# A nanobody against HypA, substitution by substitution

Our target was the putative hydrogenase nickel incorporation protein HypA from Candidatus Nitrospira inopinata: MHELHLMKQVVKAVEAGLASSPGAKPLTVRLKVRLGSHMMEHEPSTIQTSFELAARGTRLEGATVEIRPFDGKGWCPRCRWDGTLEGAALCPRCGGTMLQGQEAPEVVVHEVVVEE

The starting nanobody was this: QVQLQESGGGTVQPGGSLKLSCSAAPEIASSIKTMGWFRQAPGQEREFVAGIQLEARIIYYADSVKGRFTISRDNAMNAVYLQMNSVKAEDTAVYYCAADRGSRVRMRASDVDYWGQGTQVTVSS

Here is the predicted structure of the unmutated complex.
């Protein structure tokens, strides 16, 4: 339930990004997932199955998902960067406020590789 | 007036690695939606290498570089990079940064709004 809901949100976000690229076929969706989240409690095959269910009937049908964990000690929403600097409240790249712990997102679309 | 500035070109041995960088001037950064790389070998037309749609992070690679090159973006610096691994002699070319106000990740040279001046990459043994 939680995993499928998150994967439907991922699919919706990726489809919005593809709206201006009608000939592009998504091959790989790369996600960053926070360590300690409910998503990380699952086997990779379960995560892929949840994505496949969410992607059915959409432009992402047939694509694979790749997971890259991050520890949630720091996340810059502006730079989309998962820094691990202890105690840093400000992003060293842009000076913006870093999110930490449960304030960091559970799942982020990192990159989508397309063909065509 | 330089709107795209490349760096990182040079000479590299076959099988080696090289990283190219391109930054967009602040004046164009808010209007461009896609950045990428083209290359041109002597006597050839400019050839698309890789592209990235900046907001959605949609990435497209030419077949000749898949698995060897990686394009990436730095939001804070309005910059893109091309990590070239396992380079081959046929990768020898002038590499051009390209930016487009349109959102098509598979850019066509005729639709590119801004070009860099180019940086030479030479693969020699």

The site centered on a target strand, V109 to E115, together with a helix carrying G17 and L18 and loops bearing S21, R80 and E116. The nanobody's CDR2 lay alongside that strand, backbone to backbone, while CDR3 and the framework made contacts around it.

Every structure and outcome here was computed, with scoring at the predicted interface, and none was measured. Numbering runs sequentially along each chain, without an antibody scheme. Each mutant was made from, and compared with, the current lead, meaning the best design up to that point.

## 1. I59→S

We began in CDR2, where I59 rested against target E111 and made backbone hydrogen bonds with V112 and V114. The serine mutant scored below the starting design and could not be placed reliably on the target. Serine has the same backbone groups, so isoleucine's branched, strand-favoring side chain probably helped hold the pairing together.

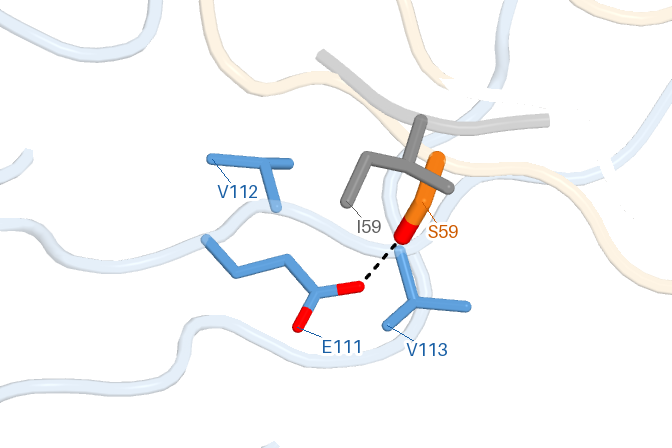
I59→S near target E111, V112 and V113, with the old side chain gray, the new one orange and target residues blue. The close-ups each come from a single predicted structure, whose polar contacts are dashed; the description keeps to bonds found in a majority of the models.

## 2. R57→G

Two positions back, R57 shared a backbone hydrogen bond with target V112 and leaned on R80, H110 and E111, bringing two positive arginines close together.

Glycine scored above arginine and gave us a new lead. The backbone bond survived, and framework R73 gained a hydrogen bond to the target's H110 backbone, although framework N75 lost its bond to target R78. Relief of crowding and charge repulsion was a plausible explanation.

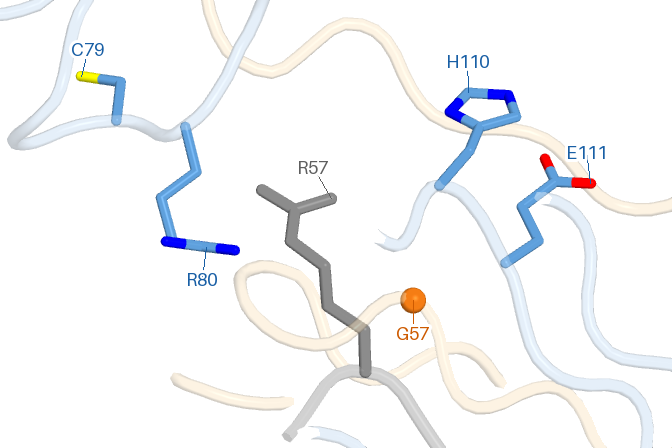
R57→G beside target R80, H110 and E111.

## 3. R106→F

In CDR3, R106 only grazed target E116. Phenylalanine scored about level with it and found no lasting contact, suggesting that this position contributed little at that stage. Arginine stayed.

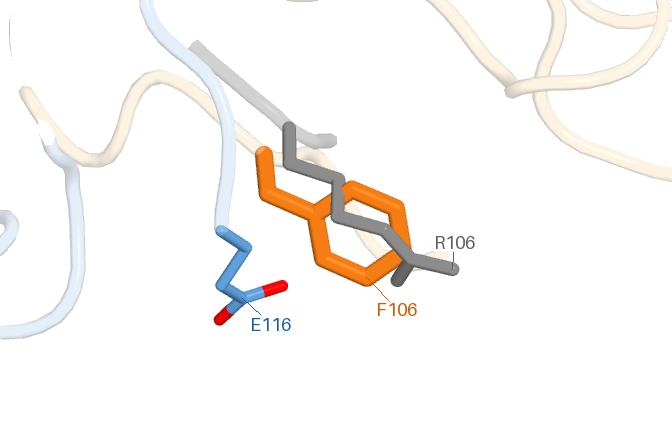
R106→F near target E116.

## 4. E55→G and Y60→L

Here were two CDR2 substitutions at once. E55 lay against target R80, and Y60 covered V114, E115 and E116.

The pair scored above the current lead, and both were kept. G55 hardly reached R80, L60 retained all three neighbors, and CDR3's V105 gained a backbone hydrogen bond to target S21. Leucine apparently covered its patch adequately without a ring, but we could not credit either substitution alone.

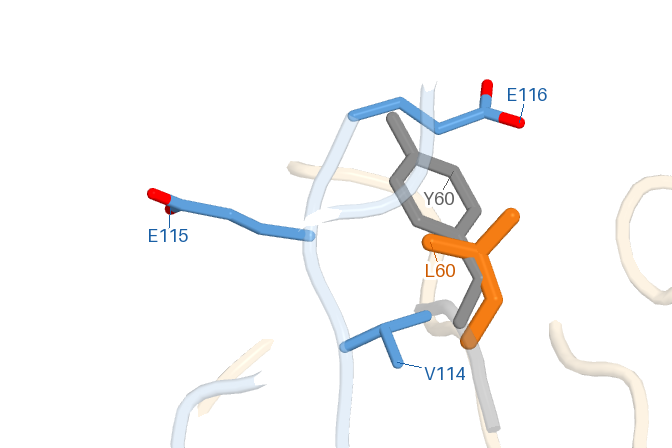
Y60→L against target V114, E115 and E116.

## 5. G57→T and I59→Y

Both positions belonged to the paired strand: G57 bonded to target V112, while I59 bonded to V112 and V114 and touched E111 and V113.

This mutant fell far below the current lead, with no dependable binding arrangement predicted. Added bulk may have disrupted the close backbone pairing, at either position or both.

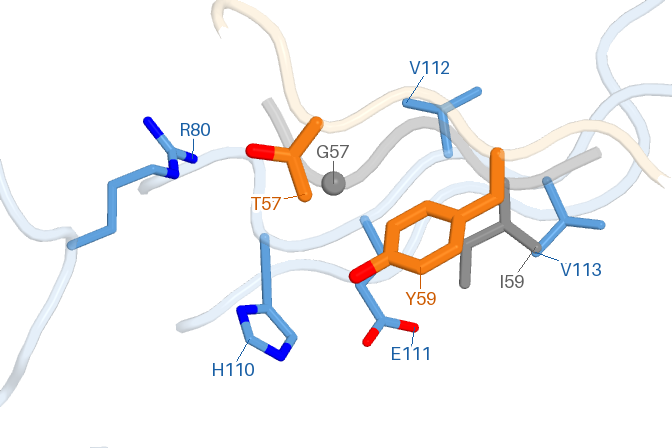
G57→T and I59→Y near target R80 and H110 through V113.

## 6. G55→Y and I58→Y

Next came two tyrosines. G55 had only a faint contact with target R80, whereas I58 nestled among hydrophobic L18, V112 and V114.

The result scored below the current lead. Y55 reached target C79, R80 and R93, and Y58 hydrogen-bonded to the V14 backbone. However, position 58 lost V114, and the nanobody's Q53 and V105 lost their bonds to target G17 and S21. Perhaps the rings gained contacts by shifting the surrounding interface.

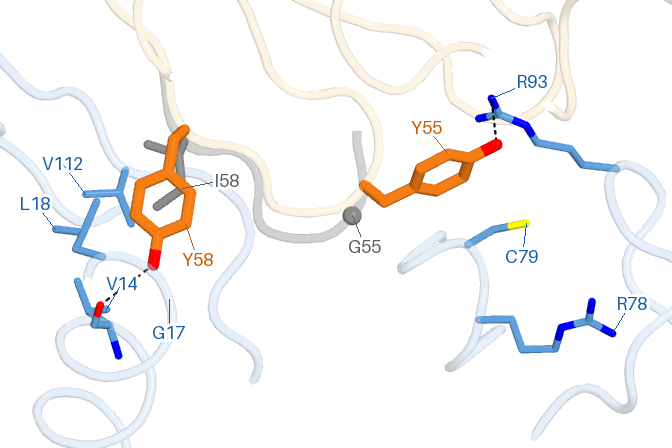
G55→Y and I58→Y among target V14, L18, C79, R93 and V112.

## 7. G55→F and A56→L

These CDR2 neighbors were both small. G55 brushed target R80, and A56 skimmed G17, V109 and H110.

With both enlarged, the mutant scored above the current lead and replaced it. F55 lay against target R80 and made a backbone hydrogen bond to it, while L56 settled on V109. Framework Y61 lost its contact with target V113. Filling underused space with nonpolar surface probably helped, though the two contributions were not separated.

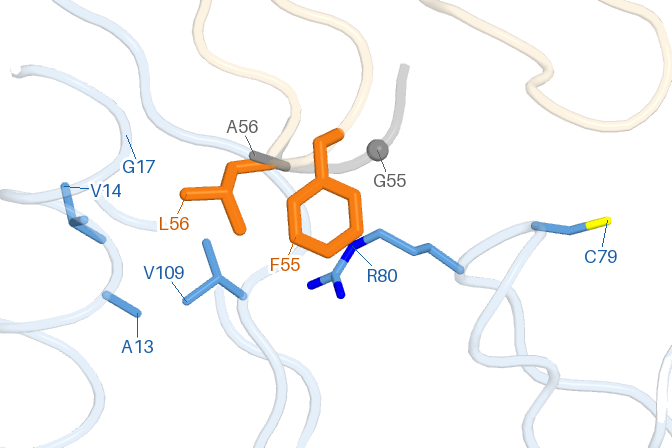
G55→F and A56→L near target G17, C79, R80 and V109.

## 8. R104→S

Back in CDR3, R104 sat at the fringe of target S20 and S21. Serine scored about the same and touched them just as lightly, so the long, charged side chain seemed dispensable. The current lead was unchanged.

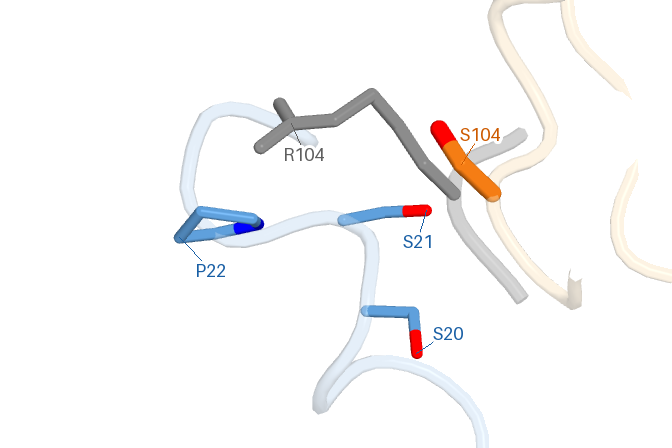
R104→S beside target S20, S21 and P22.

## 9. F55→L and L60→A

This mutant trimmed two side chains: F55, against target R80, and L60, across V114 to E116.

It scored below the current lead. L55 preserved both kinds of contact with R80, but A60 kept only a glancing touch on V114. Lost coverage at position 60 was the likelier cause, although it was never tested alone.

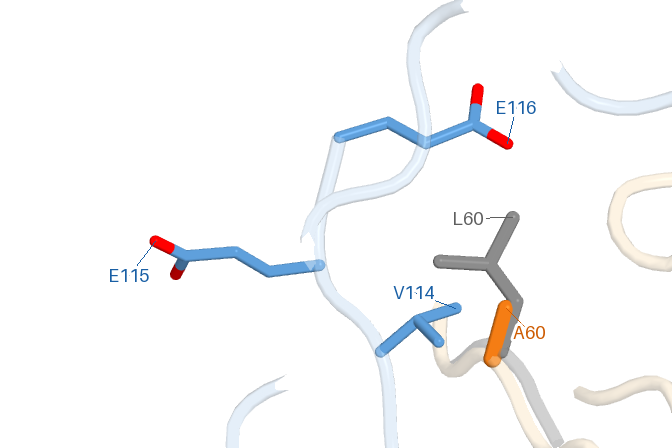
L60→A opposite target V114, E115 and E116.

## 10. F55→Y and I59→F

F55, beside target R80, received a hydroxyl group. I59, touching target E111 and bonded to V112 and V114, received a ring.

The score landed far below the current lead's. Yet Y55 kept its contacts, and F59 kept the backbone bonds while adding target V113. The contacts did not explain this drop.

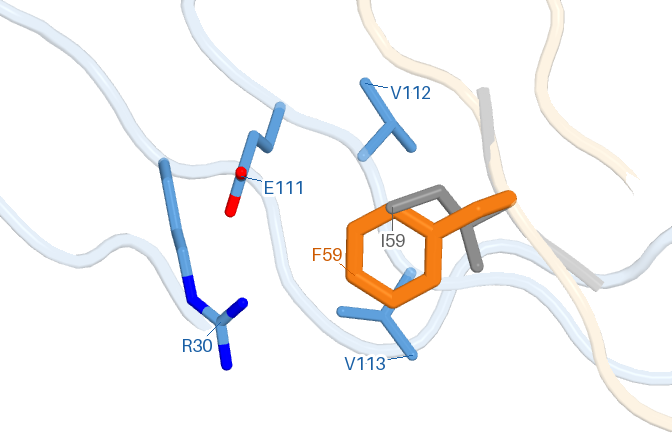
I59→F near target R30, E111, V112 and V113.

## 11. L56→G and G57→P

Before these substitutions, L56 rested on target V109 and G57 supplied a backbone bond to V112.

Together they scored far below the current lead. P57 kept that bond and touched V109, E111 and V112, but G56 merely brushed R80. The nanobody's F55 moved from target R80 to R78 and C79, and R73 lost its bond to target H110. Moving a flexible glycine and adding a rigid proline probably reshaped the loop.

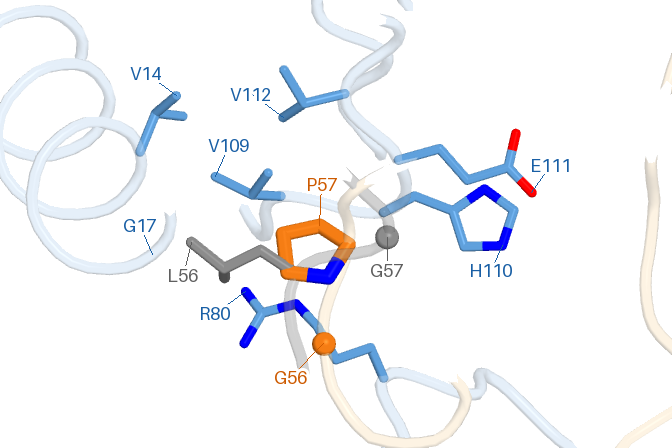
L56→G and G57→P near target R80 and V109 through V112.

## 12. R104→W

We returned to R104 and its marginal contact with target S20 and S21. Tryptophan scored far below arginine. It lodged against target S21 and A24, while the nanobody's V105 lost its bond to S21 and I58 lost contact with V112. A position that tolerated serine apparently could not take a broad ring without disturbing the interface.

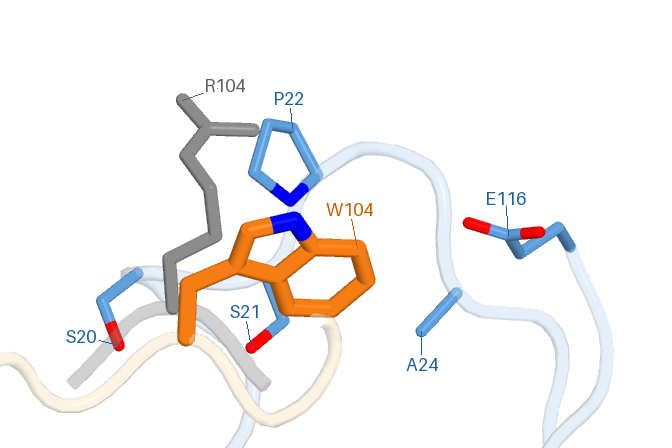
R104→W near target S21, P22 and A24.

## 13. Q53→L

In CDR2, Q53 hydrogen-bonded to the backbone of target G17. The leucine mutant scored roughly even with the current lead, despite losing that bond and scarcely touching G17. The bond seemed to add little, and glutamine remained.

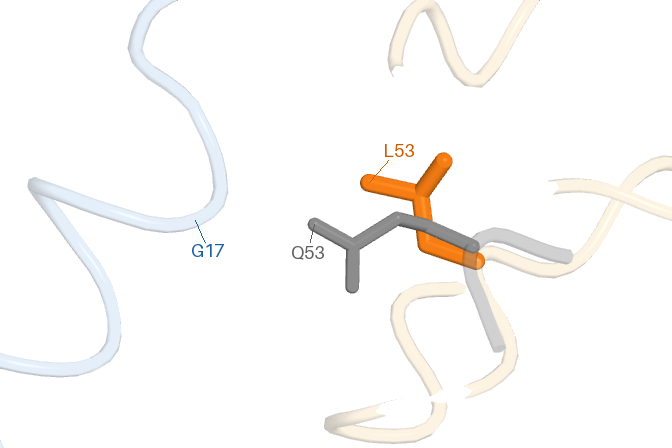
Q53→L next to target G17.

## 14. I58→Y

This substitution now appeared alone. I58 sat between the target's helix and strand, touching G17, L18, V112 and V114.

Tyrosine scored far below isoleucine. Again it bonded to the target's V14 backbone and gave up V114, and the nanobody's L56 shifted from V109 to G17. Even a new salt bridge from framework R73 to target E111 did not compensate. This hydrophobic groove probably suited a compact aliphatic group better than a long, polar-tipped ring.

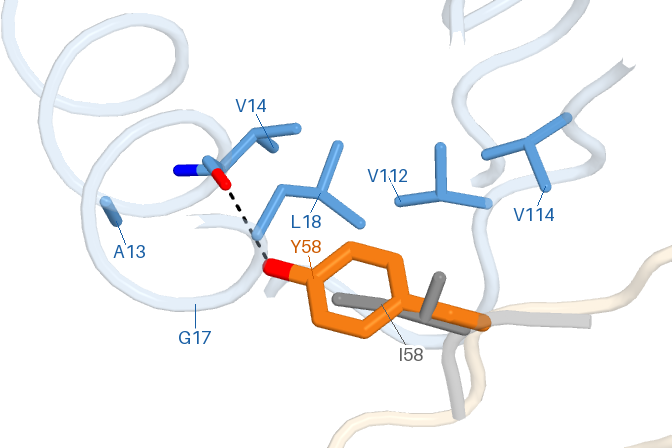
I58→Y among target V14, G17, L18, V112 and V114.

## 15. G57→D

G57 contacted the target only through its backbone bond to V112. With aspartate there, the mutant scored below the current lead.

The bond persisted, but D57 pressed against target E111, another acid. The nanobody also lost R73's bond to target H110 and a salt bridge that R106 had by then formed with target E116. As with arginine, crowding and a nearby like charge may have been responsible.

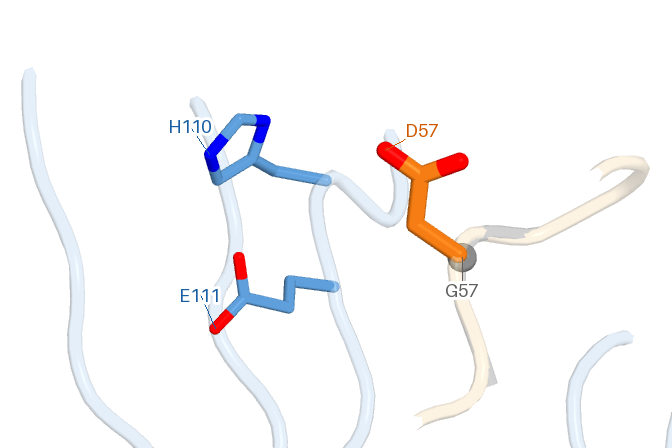
G57→D beside target H110 and E111.

## 16. I59→Y and R106→P

I59 lay against target E111 within the strand pairing, and CDR3's R106 held its salt bridge to E116.

This combination scored far below the current lead and yielded no trustworthy placement. Both mutants containing Y59 had now behaved this way, which cast suspicion on tyrosine, but proline also removed a charge pair and could have distorted CDR3.

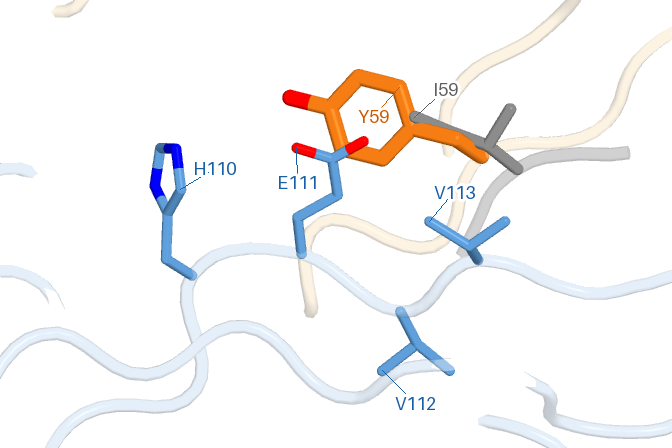
I59→Y near target H110, E111, V112 and V113.

## What the target asked of a binder

The best design overall was mutant 7, carrying E55→F, A56→L, R57→G and Y60→L. It scored far above the start, with a confidently predicted interface.

Its sequence was: QVQLQESGGGTVQPGGSLKLSCSAAPEIASSIKTMGWFRQAPGQEREFVAGIQLFLGIILYADSVKGRFTISRDNAMNAVYLQMNSVKAEDTAVYYCAADRGSRVRMRASDVDYWGQGTQVTVSS

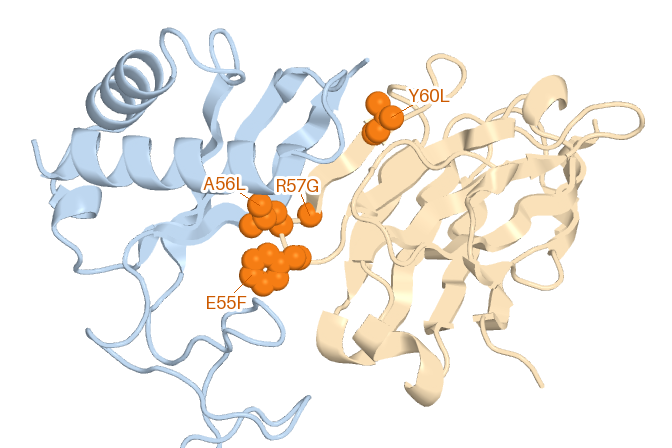
The final complex, with the target pale blue, the nanobody pale orange and side chains that differ from the start as orange spheres.

Above all, the predictions favored CDR2 pairing with the target's strand, through backbone bonds from positions 57 and 59 to V112 and V114. They preferred glycine at 57 and isoleucine at 58 and 59, with I58 filling the groove between target L18, V112 and V114.

Around that core, the favored design used nonpolar side chains: F55 against target R80, L56 on V109 and L60 across V114 to E116, though these were only tested in pairs. Its K66 and R106 met target E115 and E116 with opposite charges, while positions 53 and 104 allowed some variation.

The predictions argued against charge at 57, tyrosine at 58, serine at 59 and tryptophan at 104, and less directly against rings at 59, proline at 57 and alanine at 60. Extra contacts were a poor trade when they unsettled the fit along the strand.